Engineer: A phenylalanine flanked by aspartates and isoleucines marks this site on the bacterial 50S ribosomal protein L20. The binder is a 64-residue miniprotein that faces it with two helices.

The target sequence is: MRVLAYTALPSQAVIKAGQYAYRDRRQKKRQFRQLWIARINAAARQNGISYSKFINGLKKASVEIDRKILADIAVFDKIAFTALVEKAKAALA

The starting binder is: DKAAQKRAIYAELTAQYAQSYRELRASIERSGKPISEKDYIARLKAMRRTFEEQLAKRNREVDQ

Modelled complex:
Amino acid sequence: MRVLAYTALPSQAVIKAGQYAYRDRRQKKRQFRQLWIARINAAARQNGISYSKFINGLKKASVEIDRKILADIAVFDKIAFTALVEKAKAALA
Amino acid sequence: DKAAQKRAIYAELTAQYAQSYRELRASIERSGKPISEKDYIARLKAMRRTFEEQLAKRNREVDQ
Repeated sequence: MRVLAYTALPSQAVIKAGQYAYRDRRQKKRQFRQLWIARINAAARQNGISYSKFINGLKKASVEIDRKILADIAVFDKIAFTALVEKAKAALA
Repeated sequence: DKAAQKRAIYAELTAQYAQSYRELRASIERSGKPISEKDYIARLKAMRRTFEEQLAKRNREVDQ
């Protein structure tokens, strides 16, 4: 099954007009956000918490961090990610 | 072609970005002092901005 082929939007629609190039940037922004959320959720579950509980816990702890940066921490600095999970869990307790 | 060049640029810049995380972690550990959450996040925002700016610049150069 070639699921990735179906999620790779053909750039031919974007090539046809400058308006399509503008729309392609919007579609990529949504796709990047979905990727960021998936990365955060995978890392959160490895630490024993769901994505929605993790995000709600951080909000309750007044930690303001965008999803893009949080996803990067999940991939590149697991020590910091674990600390954020513990902070979220403490705020939810 | 241009798509292959852009993929190579992305891989190169991602490796440099990953290295900047390792260097930051090593620096924090070398200092022996905890870094505030605010300062850590500010450093990461700056690192991400640099990554995004270089990616856009390199991609634009390919398109020209």

Analyst: Every gain, loss or tie I describe is a computational estimate rather than a measurement, and so is every structure. All swaps are in the binder, and the residues we name from 63 upward are the target's.

Engineer: With the starting binder as the working design, is R25→M in helix 1 an improvement or a regression?

Analyst: A large regression in predicted binding. R25 forms a salt bridge with target D77 and rests against I79. Methionine offers length without charge, so it cannot make that bridge, and the candidate has no reliable placement on the target.

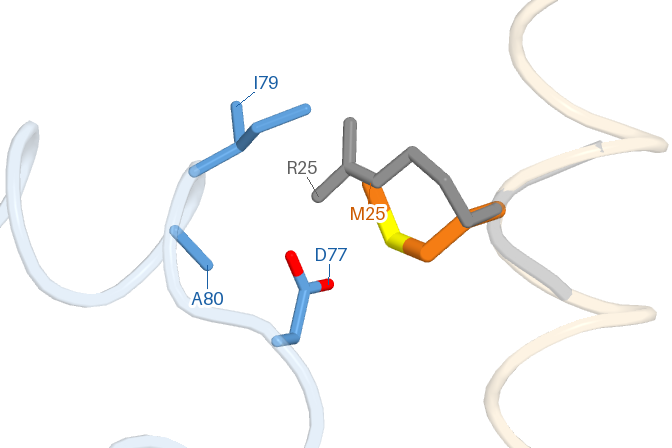
R25→M laid onto the earlier pose, with the old side chain gray, the new one orange, and target D77, I79 and A80 blue. Here and below, any dashes link polar atoms that lie close in one sampled model; only those that persist from model to model count as bonds in the text.

Engineer: What does R48→Y in helix 2 do to the strength of the complex?

Analyst: It is predicted to weaken it greatly. R48 lies against target K68 and I69 and pairs with D72. With tyrosine, the binding mode is uncertain. That salt bridge probably outweighs any repulsion between arginine and K68.

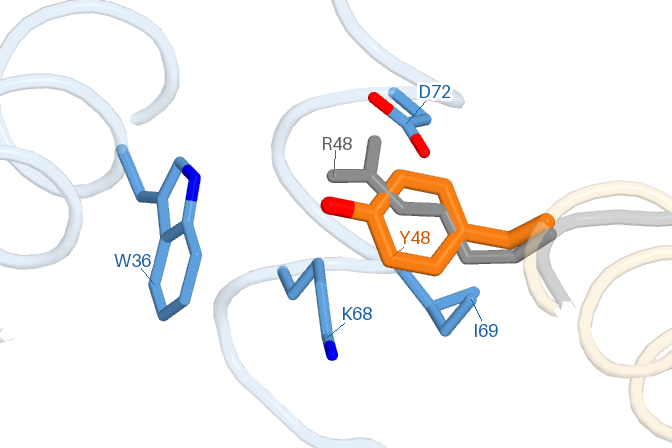
R48→Y laid onto the earlier pose, near target K68, I69 and D72.

Engineer: True or false: Y21→E with Y40→N would boost affinity.

Analyst: False; predicted affinity falls sharply. Y21, in helix 1, covers target D72, F76 and D77. Y40, in helix 2, touches I73 and A80 and hydrogen-bonds to D77. No dependable complex emerges, perhaps because both rings are gone and a negative charge approaches two aspartates.

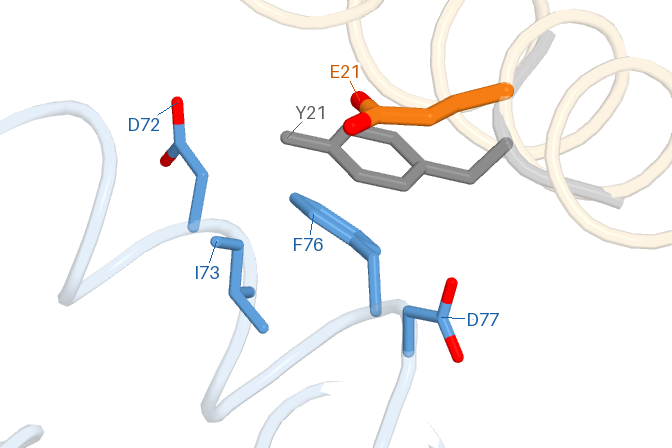
Y21→E laid onto the earlier pose, near target D72, I73, F76 and D77.

Engineer: Does the Y40→F candidate lose affinity?

Analyst: Yes, a great deal in the prediction, and its placement becomes unclear. Phenylalanine keeps the ring that meets target I73 and A80 but lacks the hydroxyl, which suggests that the hydrogen bond to D77 matters.

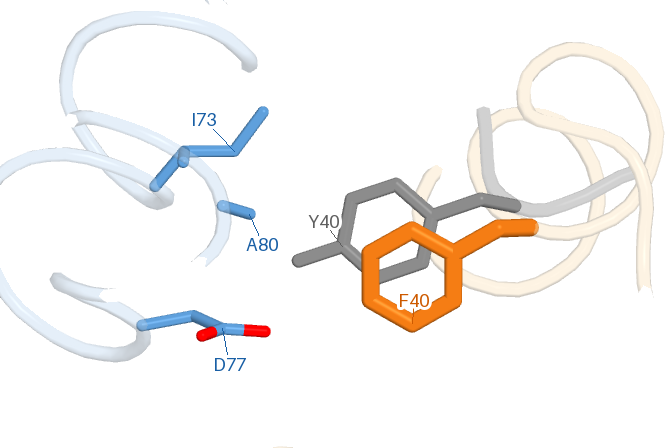
Y40→F laid onto the earlier pose, near target I73, D77 and A80.

Engineer: Is L44→K with E52→K, both in helix 2, an improvement or a regression?

Analyst: A large predicted regression, with no settled pose. L44 sits against target I69 and I73, while E52 pairs with K68. One swap would bury a charge and the other would turn attraction into repulsion, so either could be responsible.

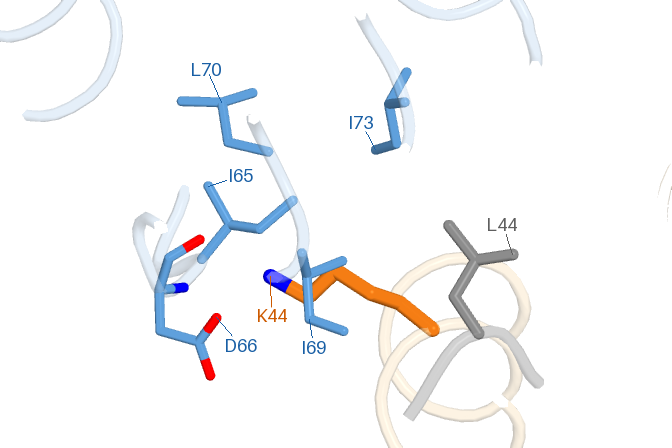
L44→K laid onto the earlier pose, near target I65, I69 and I73.

Engineer: What does R25→K do to the complex?

Analyst: It greatly weakens the modelled binding. Lysine still bridges to target D77 but loses I79, the binder shifts, and its Y40 comes away from I73 and A80. Charge alone seems insufficient; arginine's reach and flat tip may help position the binder.

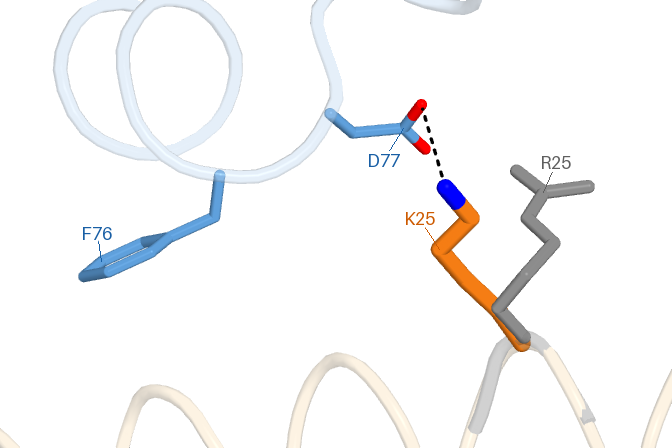
R25→K near target F76 and D77, with the old binder laid onto the new pose.

Engineer: True or false: Y21→F would raise affinity.

Analyst: True, predicted affinity goes up, and this becomes the working design. The ring stays against target D72 and F76, while its contact with D77 drops out. Y21 shows no hydrogen bond to the target, so removing its hydroxyl may spare the cost of burying an unpaired polar group.

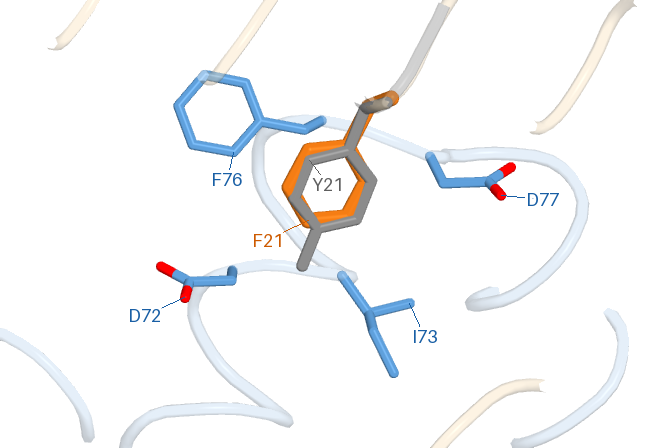
Y21→F beside target D72, I73, F76 and D77.

Engineer: Does A18→L in helix 1 cost affinity?

Analyst: Yes, the computed loss is large. Alanine and leucine both touch target F76, so the contacts alone don't explain it. Possibly only a small side chain lets the helix sit close to that ring.

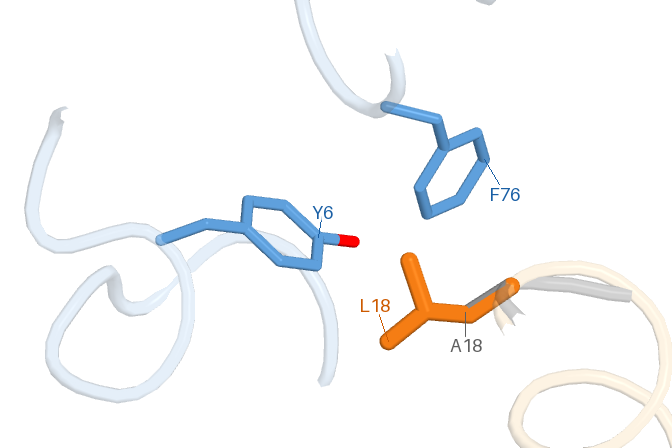
A18→L near target Y6 and F76, with the old binder laid onto the new pose.

Engineer: Is K45→F in helix 2 a step forward or back?

Analyst: A step back in predicted binding. K45 lies against target I69, which phenylalanine only grazes. Lysine's flexible carbon chain may follow this surface better than a rigid ring can.

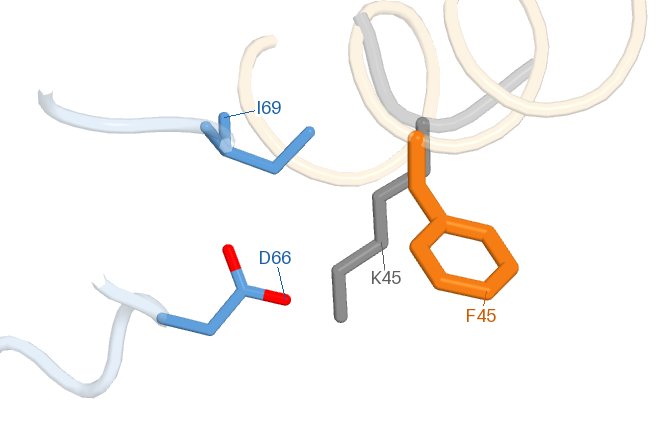
K45→F beside target D66 and I69.

Engineer: What do E29→K and E37→K together do to the complex?

Analyst: They are predicted to weaken it substantially. In helix 1, E29 only brushes target I79, and K29 makes no lasting contact. In helix 2, E37 touches V63 and forms a salt bridge with K87, whereas K37 lies against that like-charged lysine. The lost bridge is the likelier cause, though neither swap is isolated.

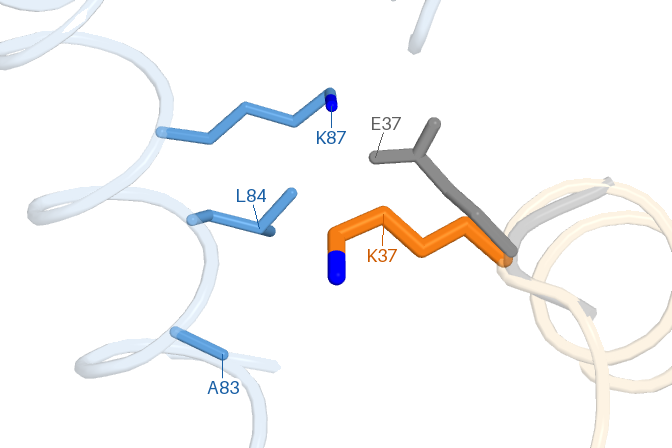
E37→K near target A83, L84 and K87, with the old binder laid onto the new pose.

Engineer: True or false: L44→M would boost affinity.

Analyst: False; computed affinity drops steeply. Methionine meets target I69 and I73 just as leucine does, so the contacts leave this unexplained. Being hydrophobic is apparently not enough here.

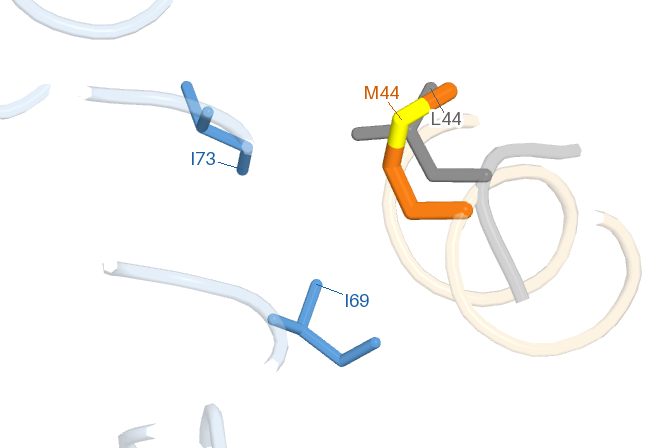
L44→M beside target I69 and I73.

Engineer: Does the candidate with R25→E and E52→K lose affinity?

Analyst: Yes, the predicted loss is severe, and no clear binding mode remains. R25 pairs with target D77 and E52 with target K68. Reversing both charges would set each against its own kind, which plausibly drives the surfaces apart.

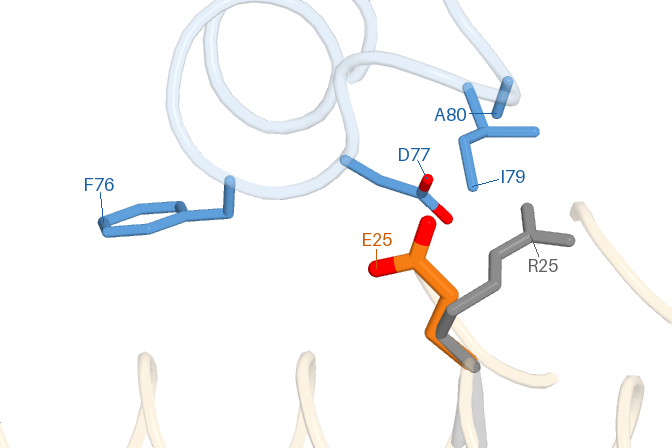
R25→E laid onto the earlier pose, near target F76, D77, I79 and A80.

Engineer: Is R58→K, late in helix 2, an improvement or a regression?

Analyst: Neither; it is predicted to perform on par. Neither side chain keeps contact with the target, and the charge is unchanged. The working design retains R58.

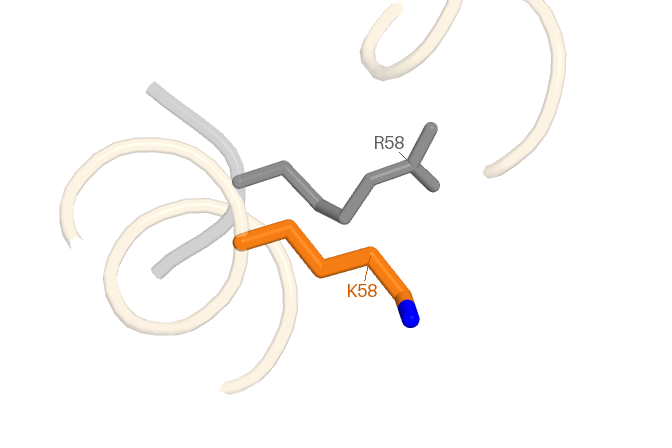
R58→K, with no target residue close enough to be drawn.

Engineer: What does I41→L in helix 2 do to binding strength?

Analyst: Nothing notable in the prediction. Both isomers rest on target I65, although binder K45 loses touch with I69. This spot seems to accept either shape, and I41 stays.

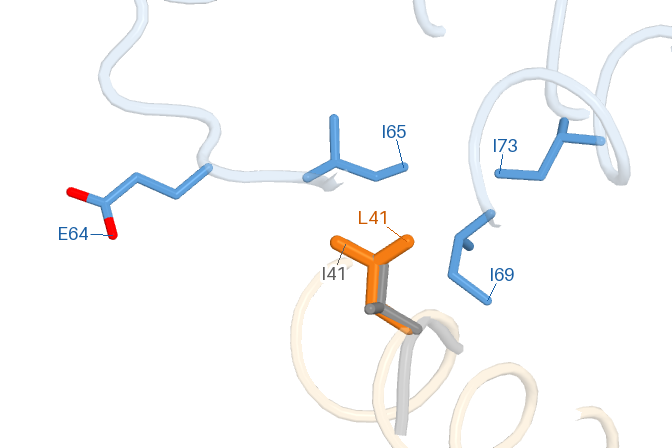
I41→L beside target E64, I65, I69 and I73.

Engineer: True or false: Y17→E with I41→R would increase affinity.

Analyst: False; expected affinity is far lower, and the binder cannot be placed reliably. Y17, in helix 1, hydrogen-bonds to target D72 and leans on it and F76, while I41 meets I65. An acid facing D72 and a charge facing I65 both look unfavorable, but their effects can't be separated.

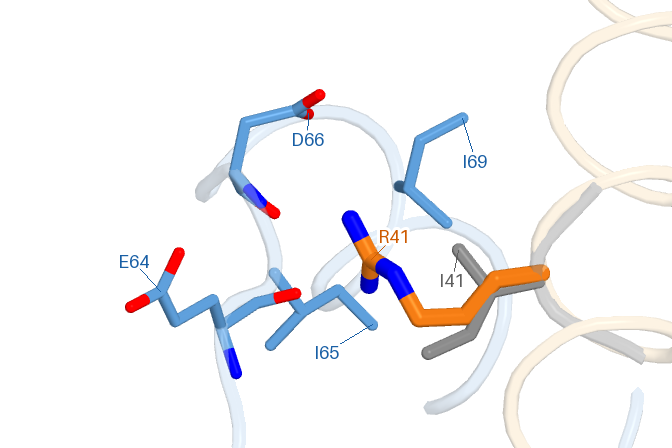
I41→R laid onto the earlier pose, near target E64, I65, D66 and I69.

Engineer: Does combining R25→M with L44→W lose affinity?

Analyst: Yes, the modelled loss is heavy, and the pose is unresolved. Methionine cannot replace the bridge to target D77, and tryptophan may crowd leucine's place against I69 and I73. R25→M already does badly alone, so this says little about tryptophan.

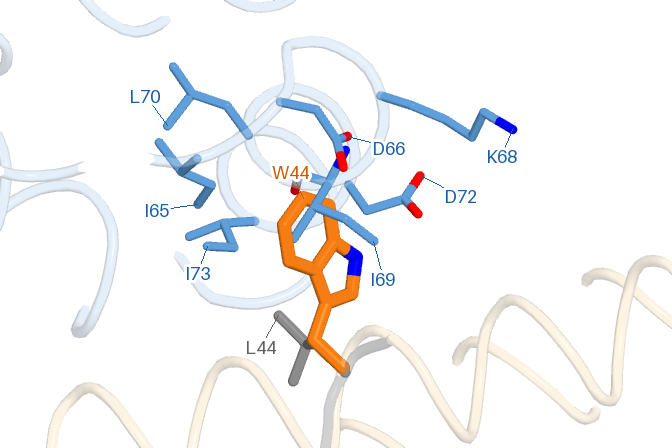
L44→W laid onto the earlier pose, near target I65, I69, D72 and I73.

Engineer: Is E37→K with E52→R an improvement or a regression?

Analyst: A large computed regression, without a trustworthy pose. These glutamates form salt bridges with target K87 and K68, respectively. Positive replacements would face those lysines, probably loosening helix 2 at both ends of its contact surface.

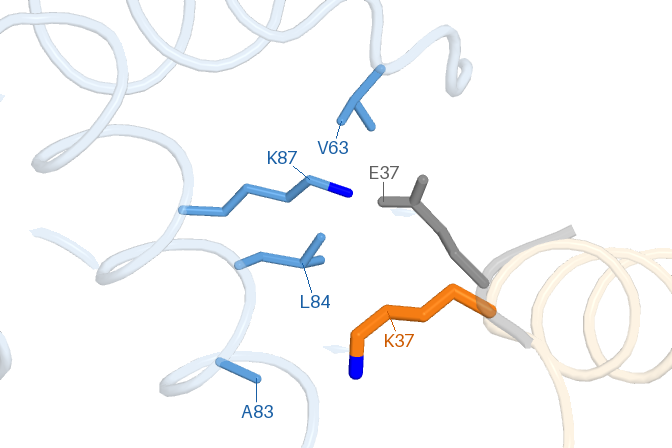
E37→K laid onto the earlier pose, near target V63, A83, L84 and K87.

Engineer: What do D1→S and L44→V do to the strength of the complex?

Analyst: They are predicted to strengthen it, and both join the working design. Position 1, in a loop, has no steady partner before or after. V44 keeps leucine's contacts with target I69 and I73, and binder F21 now reaches I73 too. The smaller valine may allow a closer fit, but neither swap is assessed alone.

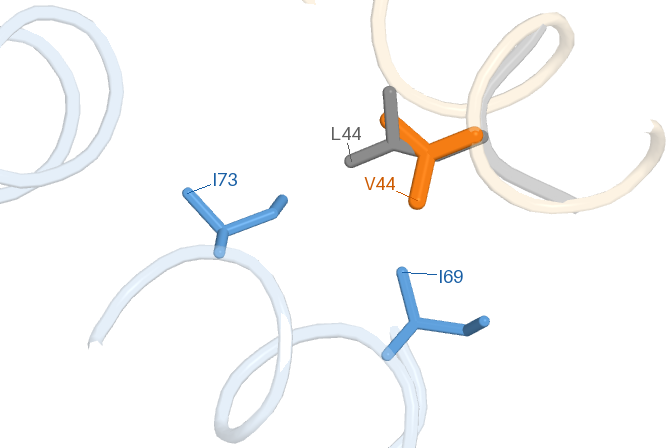
L44→V near target I69 and I73, with the old binder laid onto the new pose.

Engineer: True or false: R25→L would boost affinity.

Analyst: False; predicted affinity falls a long way. The binder adopts a different pose, with leucine against target L84 instead of arginine against D77 and I79. This again suggests that arginine helps set the binder's position.

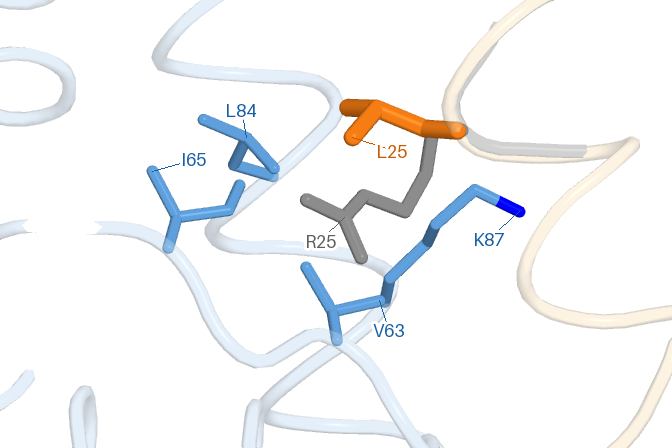
R25→L near target V63, I65, L84 and K87, with the old binder laid onto the new pose.

Engineer: Which candidate is best overall?

Analyst: The one carrying D1→S, Y21→F and L44→V. Its predicted binding is far better than the starting binder's, and its interface is modelled with confidence, with F21 touching target D72, I73, F76 and D77.

Its sequence is: SKAAQKRAIYAELTAQYAQSFRELRASIERSGKPISEKDYIARVKAMRRTFEEQLAKRNREVDQ

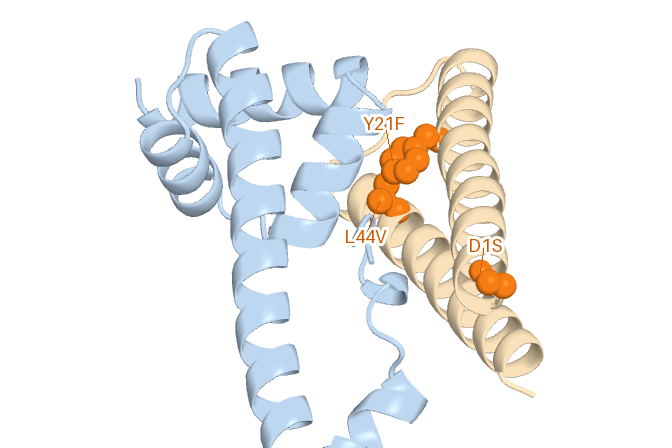
The whole final complex, with the target pale blue, the binder pale orange, and the changed side chains S1, F21 and V44 as orange spheres.

Engineer: So what does this target want from a binder?

Analyst: The predictions favor a closely fitted hydrophobic center. Around target F76, that means aromatic rings at binder positions 17 and 21 and a small alanine at 18. Tyrosine suits 17 and 40, where it hydrogen-bonds to D72 and D77, while phenylalanine does better at 21. Against the target's isoleucines, they favor isoleucine or leucine at 41, a compact branched side chain such as valine at 44, and lysine over phenylalanine at 45.

Around that center they favor matched charges: binder R25 with target D77, R48 with D72, E37 with K87, and E52 with K68. They argue against replacing R25, even with lysine, removing the hydroxyl of Y40, or putting leucine at 18, methionine at 44 or tyrosine at 48. Candidates that reverse the paired charges or bring new charges into the hydrophobic center are consistently predicted to fare much worse.